# Shaping a minibinder against a small GTP-binding protein domain

The target is a small GTP-binding protein domain-containing protein.

Target sequence: MKALYRIALVGNPNCGKTTLFNALTGAHQRVGNWPGVTVERKNGEYLFRGLRFEVVDLPGTYSLDVTDQEISLDEKLARDYVHGNDADLLINIVDAANLERNLYLTSQLAEMRVPLLVVLNMVDVAEVRG

Starting binder sequence: QKKFKFYLLIMPDDDDDDDDGNIIYIAPIDFDEDDEEFEIDFDNAYVFDIPKKKLRKAKDSQKSRAKRRHDDDIDEELFFYILSILYR

The predicted pose of the binder on its target:
Amino acid sequence: MKALYRIALVGNPNCGKTTLFNALTGAHQRVGNWPGVTVERKNGEYLFRGLRFEVVDLPGTYSLDVTDQEISLDEKLARDYVHGNDADLLINIVDAANLERNLYLTSQLAEMRVPLLVVLNMVDVAEVRG
Amino acid sequence: QKKFKFYLLIMPDDDDDDDDGNIIYIAPIDFDEDDEEFEIDFDNAYVFDIPKKKLRKAKDSQKSRAKRRHDDDIDEELFFYILSILYR
């Protein structure tokens, strides 16, 4: 049994990943930069049933393809982290409004050797008052 | 109101005769709040066709294959932790 589990949040830009990160970490967040660059890195940490968990909020990415001619620095950081196998669990946040586009990244994550939990983000613009 | 739904992703078995080798299985997770347990709902599983980027309901044979493939090696404590925080 591990004393520390590392969880990485991954998803397309604007998929609702920050909302999930805030729900998991609450007030226990730390902000820094990815090594050697000025791209923000958010981490959270907590205890649950005697286990320690660390959550990393990866930059948004559309794919893990290595053959792209142009990728953003954010996408490169996320891709490199996932390929580095540093996480014990990947949580892939998928925007229900763009399900099939979001699931393309999901299919690539599925080929990794890391357990994968898919979270479907159901976003409503307004609520009917009941 | 915003609502999260949770799904387990399952890769197909590579040793099968592989007409659907470019697919993944996606099955809903049922969380029992009263007992703090979860189950994988293979009866309502989906198949995502990777090249076509299309989601469709799994056929009965695919549901059975997904269930056999899901054999274990899931760290249930991690999943339980995530679900218990996010499920109300």
């Amino acid at each position: 049994m591990k004393a520390l589990y590392r969880i990485a949040l991954v998803g397309n830009p604007n998929c609702g990943k920050t909302t999930l990160f805030n729900a998991l970490t609450g007030a226990h967040q730390r902000v820094g930069n990815w090594p050697g660059v000025t791209v923000e890195r958010k981490n959270g940490e907590y205890l649950f049933r005697g286990l320690r968990f660390e959550v990393v909020d990866l930059p948004g990415t559309y794919s893990l393809d290595v053959t792209d001619q142009e990728i953003s620095l954010d996408e490169k950081l996320a891709r490199d982290y996932v390929h580095g196998n540093d996480a014990d669990l990947l949580i892939n946040i998928v925007d229900a409004a763009n399900l099939e586009r979001n699931l393309y990244l999901t299919s690539q994550l599925a080929e990794m050797r890391v357990p994968l939990l898919v979270v479907l983000n159901m976003v409503d613009v307004a609520e009917v008052r009941g | 109101q915003k609502k999260f739904k949770f799904y387990l992703l399952i890769m197909p078995d590579d040793d099968d005769d592989d007409d659907d080798g470019n697919i993944i299985y996606i099955a809903p997770i049922d969380f029992d709040e009263d007992d703090e347990e979860f189950e994988i709902d293979f009866d309502n599983a989906y198949v995502f066709d990777i090249p076509k980027k299309k989601l469709r309901k799994a056929k009965d044979s695919q549901k059975s294959r997904a269930k056999r493939r899901h054999d274990d090696d899931i760290d249930e404590e991690l999943f339980f932790y995530i679900l218990s925080i996010l499920y109300r």

All structures and binding effects described here are computed, not experimentally observed.

## The binder's sheet and second helix

The first design changes binder isoleucine 26 to lysine, lysine 53 to methionine and leucine 78 to glutamate. Ile26 touches target Leu103, Lys53 target Tyr104, and Leu78 target Tyr5 and Leu89. The takeaway is that predicted binding deteriorates sharply. No reliable pose emerges; placing charges against nonpolar surfaces is a plausible cause.

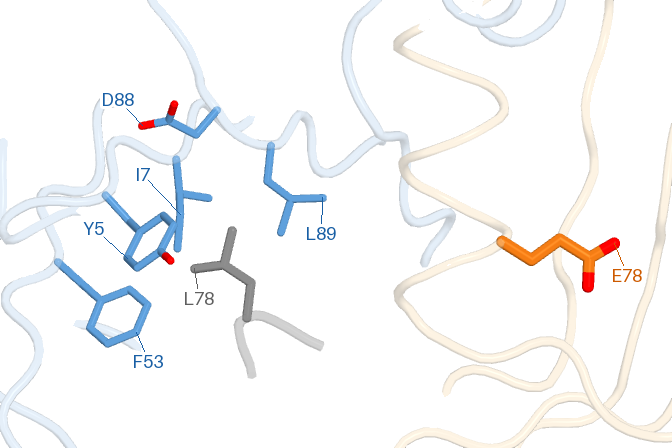
Leucine 78 to glutamate, overlaid on the earlier pose near target Tyr5 and Leu89, with the old side chain gray, the new orange and target residues blue. These views use one predicted model apiece and draw its polar contacts as dashes; some don't hold up in repeat predictions, and the text doesn't count them.

Next come leucine 9 to glutamate and phenylalanine 79 to glycine. In the binder's first strand, Leu9 rests on target Ala110, Leu116 and Val118; in its second helix, Phe79 meets target Leu89. This variant loses predicted affinity. Its placement is uncertain, but a buried carboxylate or a helix-loosening glycine could be responsible.

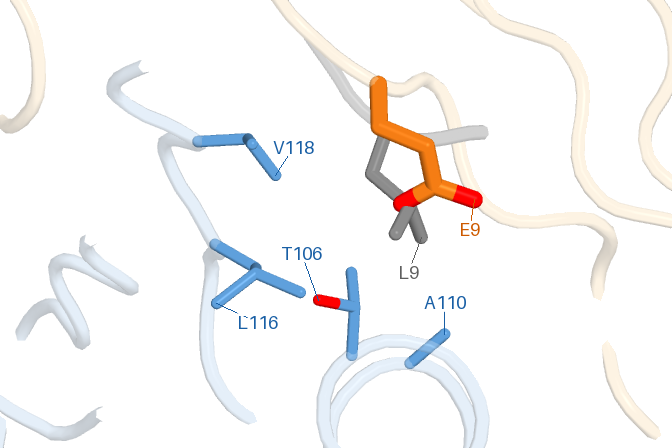
Leucine 9 to glutamate, overlaid on the earlier pose near target Ala110, Leu116 and Val118.

Another design changes glutamine 1 to lysine, tyrosine 7 to lysine and tyrosine 81 to aspartate. Gln1 grazes target Met122 and Asp124, Tyr7 pairs with target Val118 and touches Leu120, and Tyr81 meets target Phe48 and Phe53. The computed consequence is greatly weakened binding. No dependable pose results, perhaps because charges replace two packing rings.

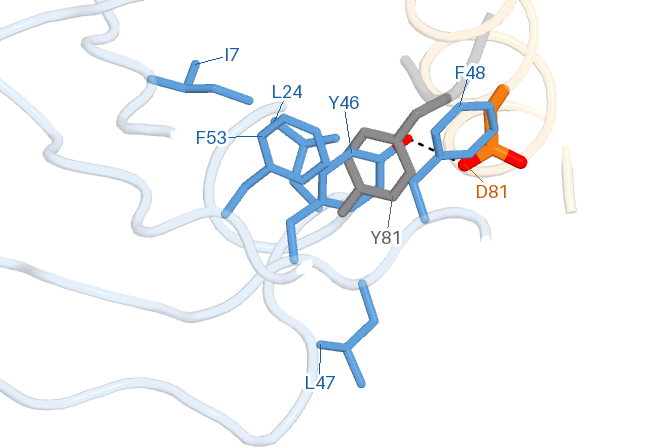
Tyrosine 81 to aspartate, beside target Tyr46, Phe48 and Phe53.

Lysine 3 to asparagine accompanies phenylalanine 79 to leucine. Lys3 shares a backbone hydrogen bond with target Met122, while Phe79 touches target Leu89. Set against the starting binder, predicted affinity comes out ahead, making this the current lead. Asn3 keeps the bond, and Leu79 reaches target Leu117 as well as Leu89. Leucine may fit better, though neither change is tested alone.

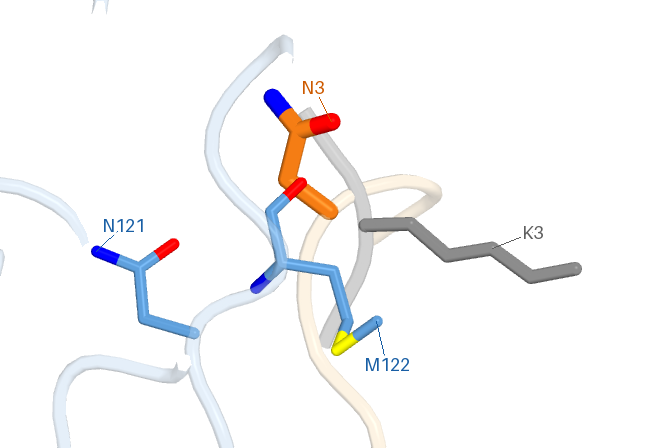
Lysine 3 to asparagine, beside target Asn121 and Met122.

## The paired strands and the neighboring target helix

Phenylalanine 6 to tryptophan, leucine 9 to isoleucine and isoleucine 26 to lysine come together. Phe6 covers target Leu117 and Val119, Leu9 target Ala110, Leu116 and Val118, and Ile26 target Leu103. When these changes enter the current lead, modelled binding is severely weakened. The pose is unreliable; the larger ring or the new charge may disturb packing.

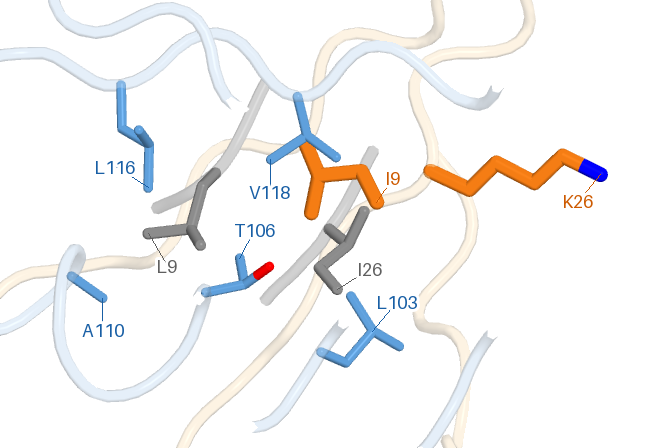
Leucine 9 to isoleucine and isoleucine 26 to lysine, overlaid on the earlier pose near target Leu103, Leu116 and Val118.

Lysine 5 to isoleucine alters a strand residue that pairs with target Leu120 and leans on Met122. Relative to the current lead, it makes the predicted interaction weaker. Both contacts survive, so they do not explain the loss, although some packing lapses elsewhere, including binder Phe6 against target Leu117.

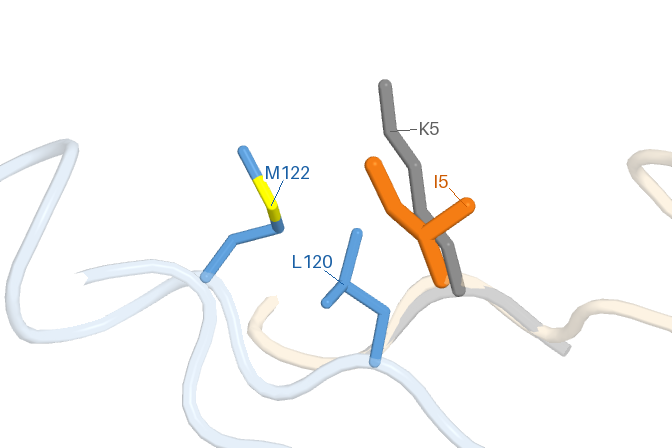
Lysine 5 to isoleucine, beside target Leu120 and Met122.

Leucine 55 to glutamine affects the binder's fifth strand, where Leu55 touches target Leu99 and Leu103 and hydrogen-bonds through its backbone to Glu100. Here, computed binding deteriorates. Gln55 holds no lasting target contact, suggesting that a polar amide suits this leucine patch poorly.

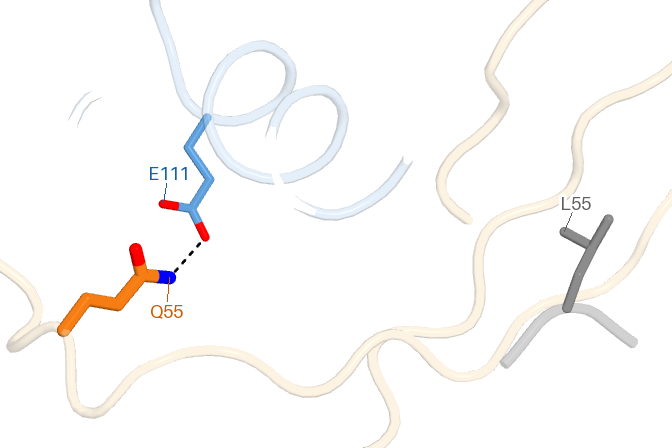
Leucine 55 to glutamine, with the old binder overlaid on the new pose and target Glu111 shown.

The next design changes leucine 9 to isoleucine, phenylalanine 48 to tyrosine and tyrosine 81 to alanine. Leu9 contacts target Ala110, Leu116 and Val118; binder Phe48 lies on target Glu100, Leu103 and Ser107; Tyr81 covers a patch around target Phe48 and Phe53. The variant gains substantial predicted affinity and becomes the current lead.

Binder Tyr48 adds hydrogen bonds to the backbone of target Glu100 and Tyr104, Ile9 trades target Ala110 for Thr106, and Ala81 still touches both phenylalanines. Binder Met11 and Asp14 also engage target Arg113. The new hydroxyl may anchor the ring, but the credit cannot be divided among the changes.

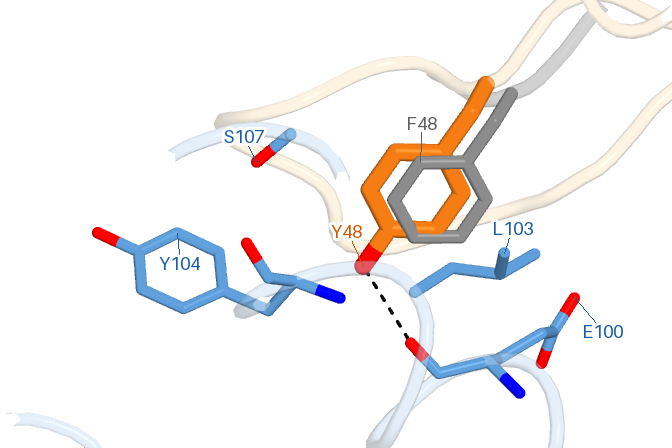
Binder phenylalanine 48 to tyrosine, against target Glu100, Leu103, Tyr104 and Ser107.

Lysine 53 to phenylalanine replaces a side chain resting on target Tyr104. The predicted consequence is weakened binding. Phe53 still touches Tyr104, but binder Tyr48 loses its packing and hydrogen bond there, so the two binder rings may compete.

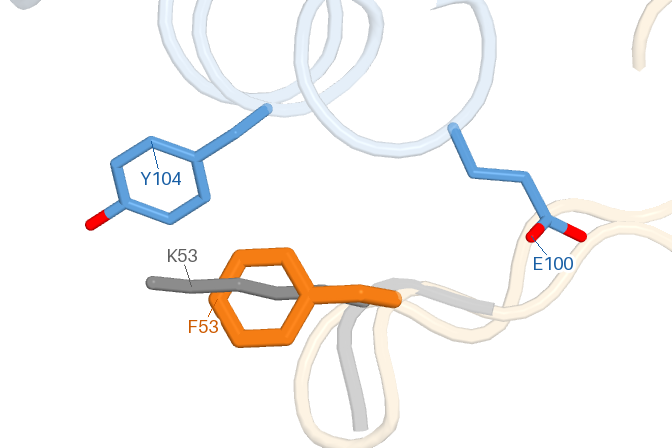
Lysine 53 to phenylalanine, beside target Glu100 and Tyr104.

Phenylalanine 4 to asparagine joins tyrosine 48 to leucine and isoleucine 50 to threonine. Phe4 sits among target Gly16, Leu20, Val119 and Asn121, while binder Tyr48 and Ile50 share the target helix around Tyr104 and Ser107. Modelled affinity comes out far behind the current lead. Asn4 only skims the target, Leu48 retains just target Leu103, and Thr50 just target Ser107. Lost packing and hydrogen bonds probably add up.

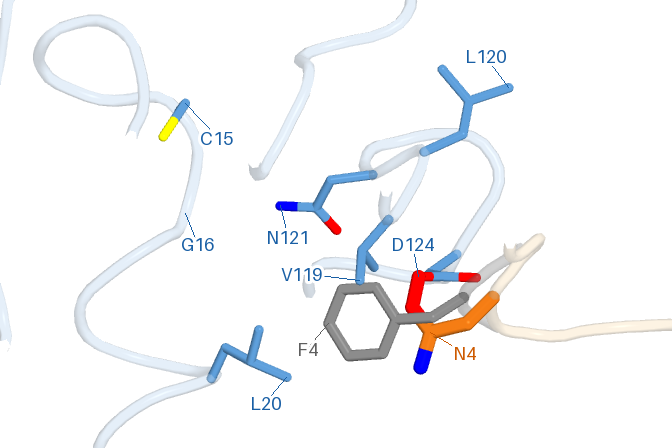
Phenylalanine 4 to asparagine, near target Gly16, Leu20, Val119 and Asn121.

## The loop after the first strand and the helix face

Proline 12 to tryptophan alters a loop residue whose backbone hydrogen-bonds to target Arg113. When it is introduced, predicted binding is weakened. Trp12 finds no stable partner, and binder Met11 and Asp14 also release Arg113. Proline's rigidity may hold this loop in position.

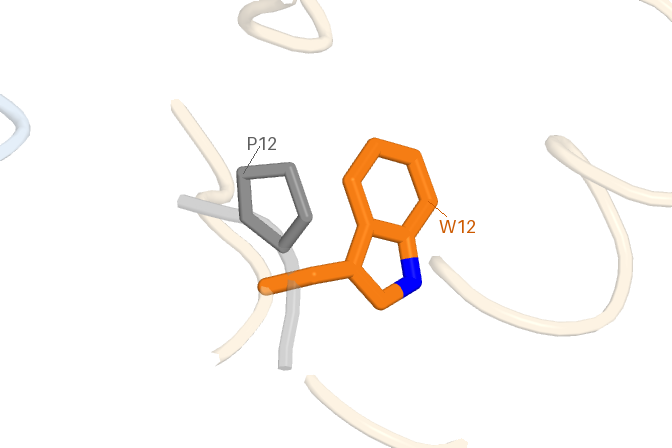
Proline 12 to tryptophan, with no target residue near enough to show.

Lysine 54 to phenylalanine comes with isoleucine 85 to asparagine. Lys54 forms a salt bridge with target Glu100, and Ile85 nestles against target Leu24, Tyr46 and Phe48. The pair makes the computed interaction much weaker than the current lead's. Phe54 merely brushes Glu100; Asn85 bonds to the Leu24 backbone but packs only against Tyr46. That bond apparently cannot repay the lost charge pairing and nonpolar contact.

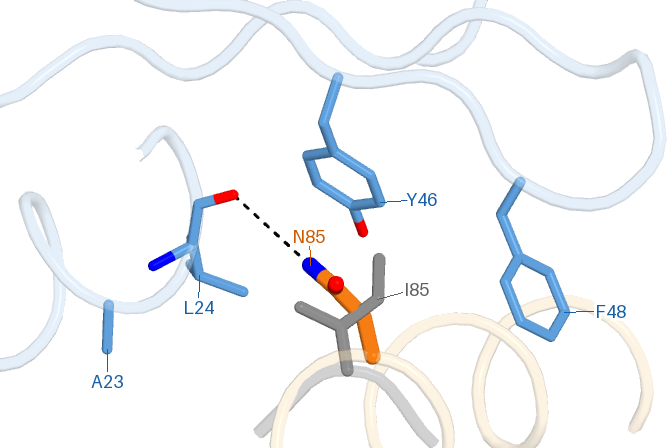
Isoleucine 85 to asparagine, near target Leu24, Tyr46 and Phe48.

Alanine 81 to serine modifies a helix position facing target Phe48 and Phe53. The takeaway is that predicted binding improves, and serine joins the current lead. Ser81 keeps both contacts while touching and hydrogen-bonding to target Tyr46. Its small hydroxyl seems to find a polar partner without crowding the rings.

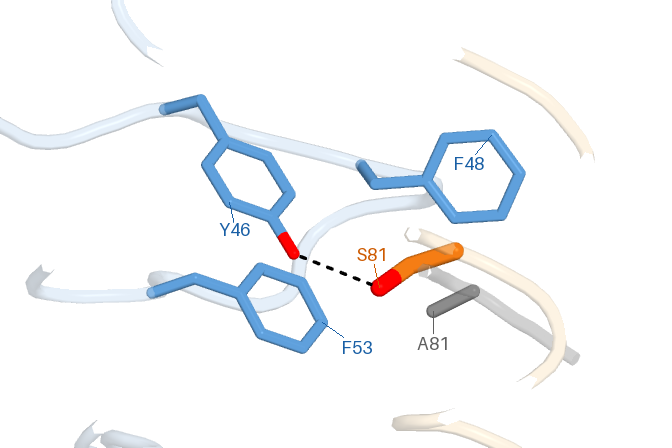
Alanine 81 to serine, among target Tyr46, Phe48 and Phe53.

## The first strand and the surrounding loops

Tyrosine 7 to valine shortens a residue that pairs with target Val118 and covers both Val118 and Leu120. The variant loses modelled affinity. Val7 retains the backbone bond and Val118 contact but misses Leu120, suggesting that the ring's reach matters.

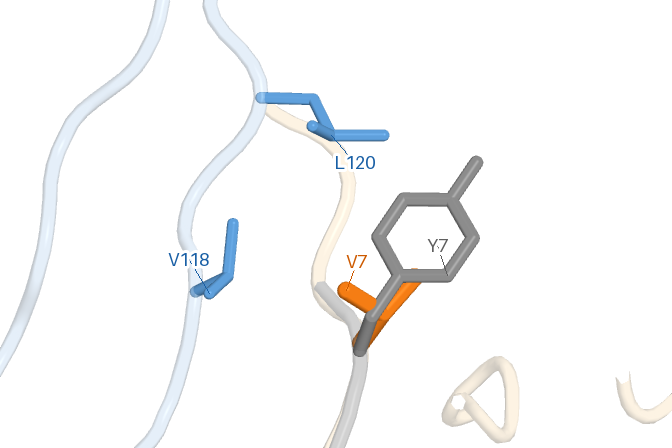
Tyrosine 7 to valine, beside target Val118 and Leu120.

Another design changes phenylalanine 4, lysine 53 and isoleucine 85 each to arginine. Phe4 touches target Leu20, Val119 and Asn121; Lys53 target Asp68 and Tyr104; Ile85 target Leu24, Tyr46 and Phe48. The predicted consequence is roughly preserved binding, and the current lead stays. Arg4 keeps Val119, Arg53 keeps Tyr104, and Arg85 keeps Leu24 and Tyr46 while bonding to the Leu24 backbone. Arginine's long hydrocarbon stem may supply some of the packing.

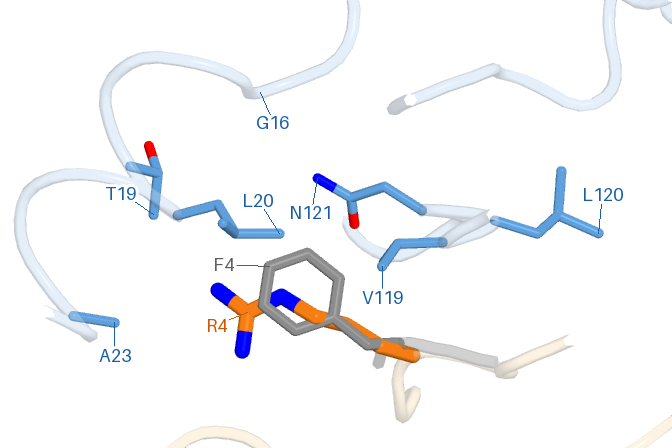
Phenylalanine 4 to arginine, near target Leu20, Val119 and Asn121.

Isoleucine 9 to histidine, isoleucine 50 to leucine and aspartate 75 to valine follow. Ile9 contacts target Thr106, Leu116 and Val118, Ile50 touches target Tyr104 and Ser107, and Asp75 hydrogen-bonds to target Tyr5. Computed affinity comes out well behind the current lead. His9 exchanges Thr106 and Val118 for target Ala110, Leu50 loses Tyr104, and Val75 shifts to target Pro115. A polar ring may fit position 9 poorly, though any of these changes could contribute.

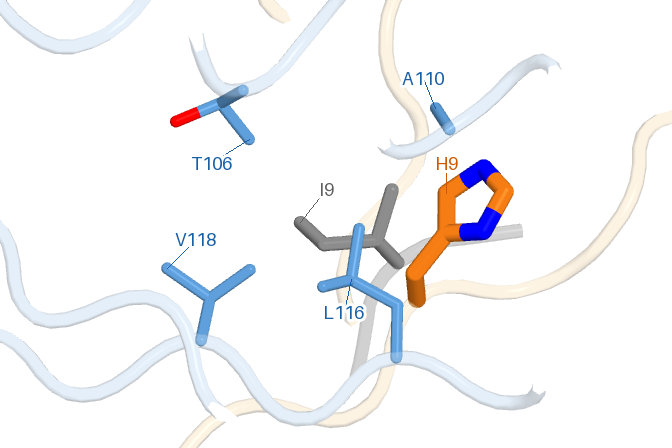
Isoleucine 9 to histidine, among target Thr106, Ala110, Leu116 and Val118.

Lysine 59 to threonine and isoleucine 74 to tyrosine both fall in loops. Lys59 has no persistent target partner, whereas Ile74 touches target Leu89 and Pro115. With both introduced, predicted binding is essentially unchanged, and neither is kept. Thr59 stays free and Tyr74 only grazes Pro115, so this packing appears dispensable.

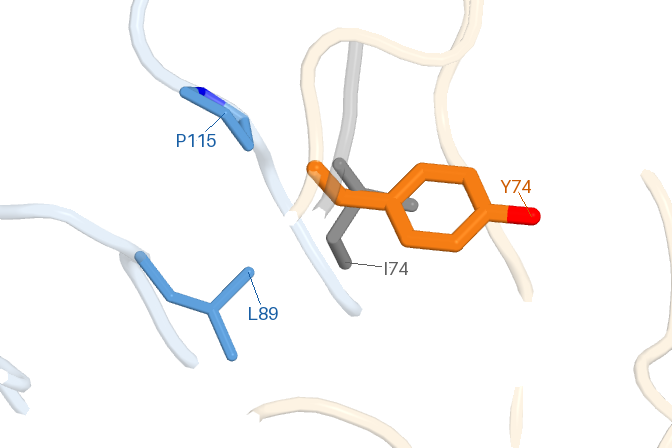
Isoleucine 74 to tyrosine, beside target Leu89 and Pro115.

Phenylalanine 4 to arginine returns, now with isoleucine 82 to valine. Phe4 meets target Leu20, Val119 and Asn121, and Ile82 target Ile91 and Leu117. The modelled interaction is neither clearly stronger nor weaker, so the current lead stands. Arg4 retains only Val119 and Val82 only Ile91, suggesting some tolerance at both sites.

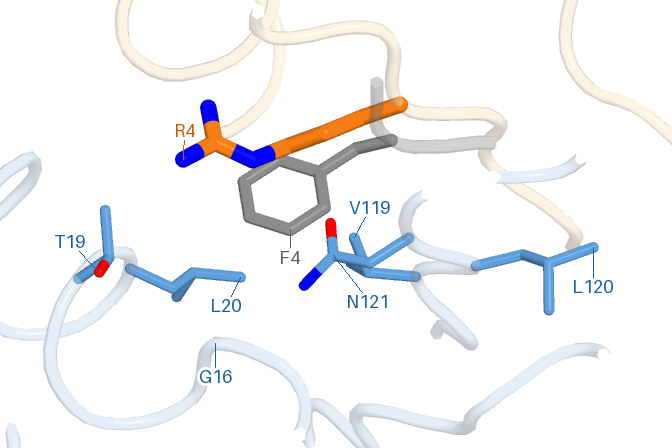
Phenylalanine 4 to arginine, near target Thr19, Leu20 and Val119.

Aspartate 13 to glutamate lengthens a loop residue without a regular target contact. Predicted binding holds steady, and the change is not retained. Glu13 likewise stays unengaged and keeps the same charge, probably explaining the indifference.

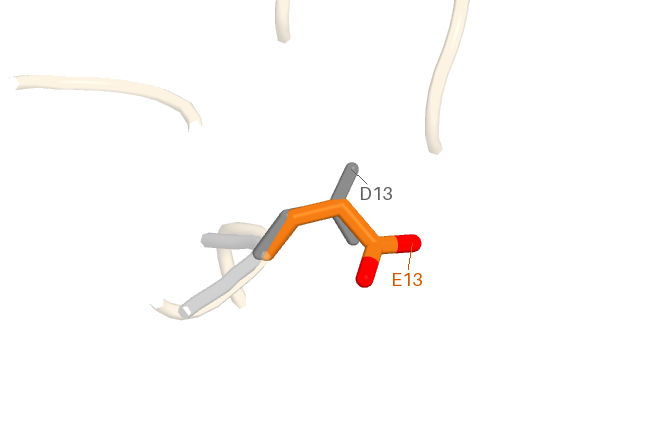
Aspartate 13 to glutamate, with no target residue near enough to show.

## The whole interface

The best design carries Asn3, Ile9, Tyr48, Leu79 and Ser81. It is predicted to bind far better than the starting binder, with a confidently modelled interface.

Final binder sequence: QKNFKFYLIIMPDDDDDDDDGNIIYIAPIDFDEDDEEFEIDFDNAYVYDIPKKKLRKAKDSQKSRAKRRHDDDIDEELLFSILSILYR

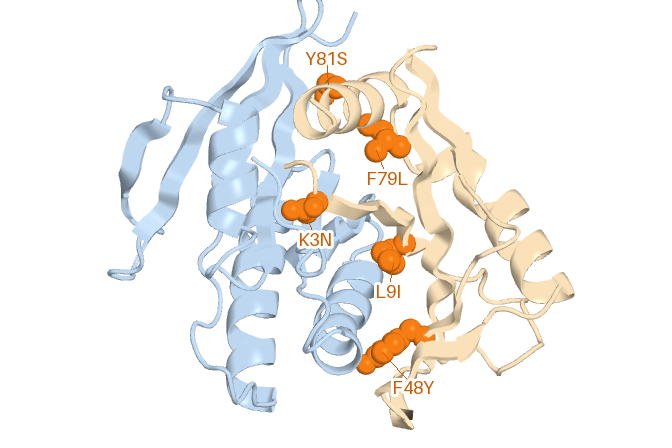
The final complex, with the target pale blue, the binder pale orange and side chains that differ from the start as orange spheres.

The predictions favor a binder strand paired along target Leu116 to Met122, with lysine at 5, a long-reaching ring at 7 and a branched nonpolar residue at 9. Against the target helix around Leu103, they favor binder Tyr48 amid nonpolar Ile26, Ile50 and Leu55, with Lys53 and Lys54 meeting target Asp68 and Glu100. Binder Pro12 appears to position the loop at target Arg113. On the binder's second helix, the preferred pattern is leucine at 78 and 79 and a small hydrogen-bonding serine at 81.

The predictions argue against isoleucine at binder position 5, valine at 7, tryptophan at 12, phenylalanine at 53 and glutamine at 55. Charges at 7, 9, 26, 78 and 81 also look unfavorable, though only combined changes support this. With the same caveat, positions 4 and 85 appear to accept long arginine more readily than short asparagine.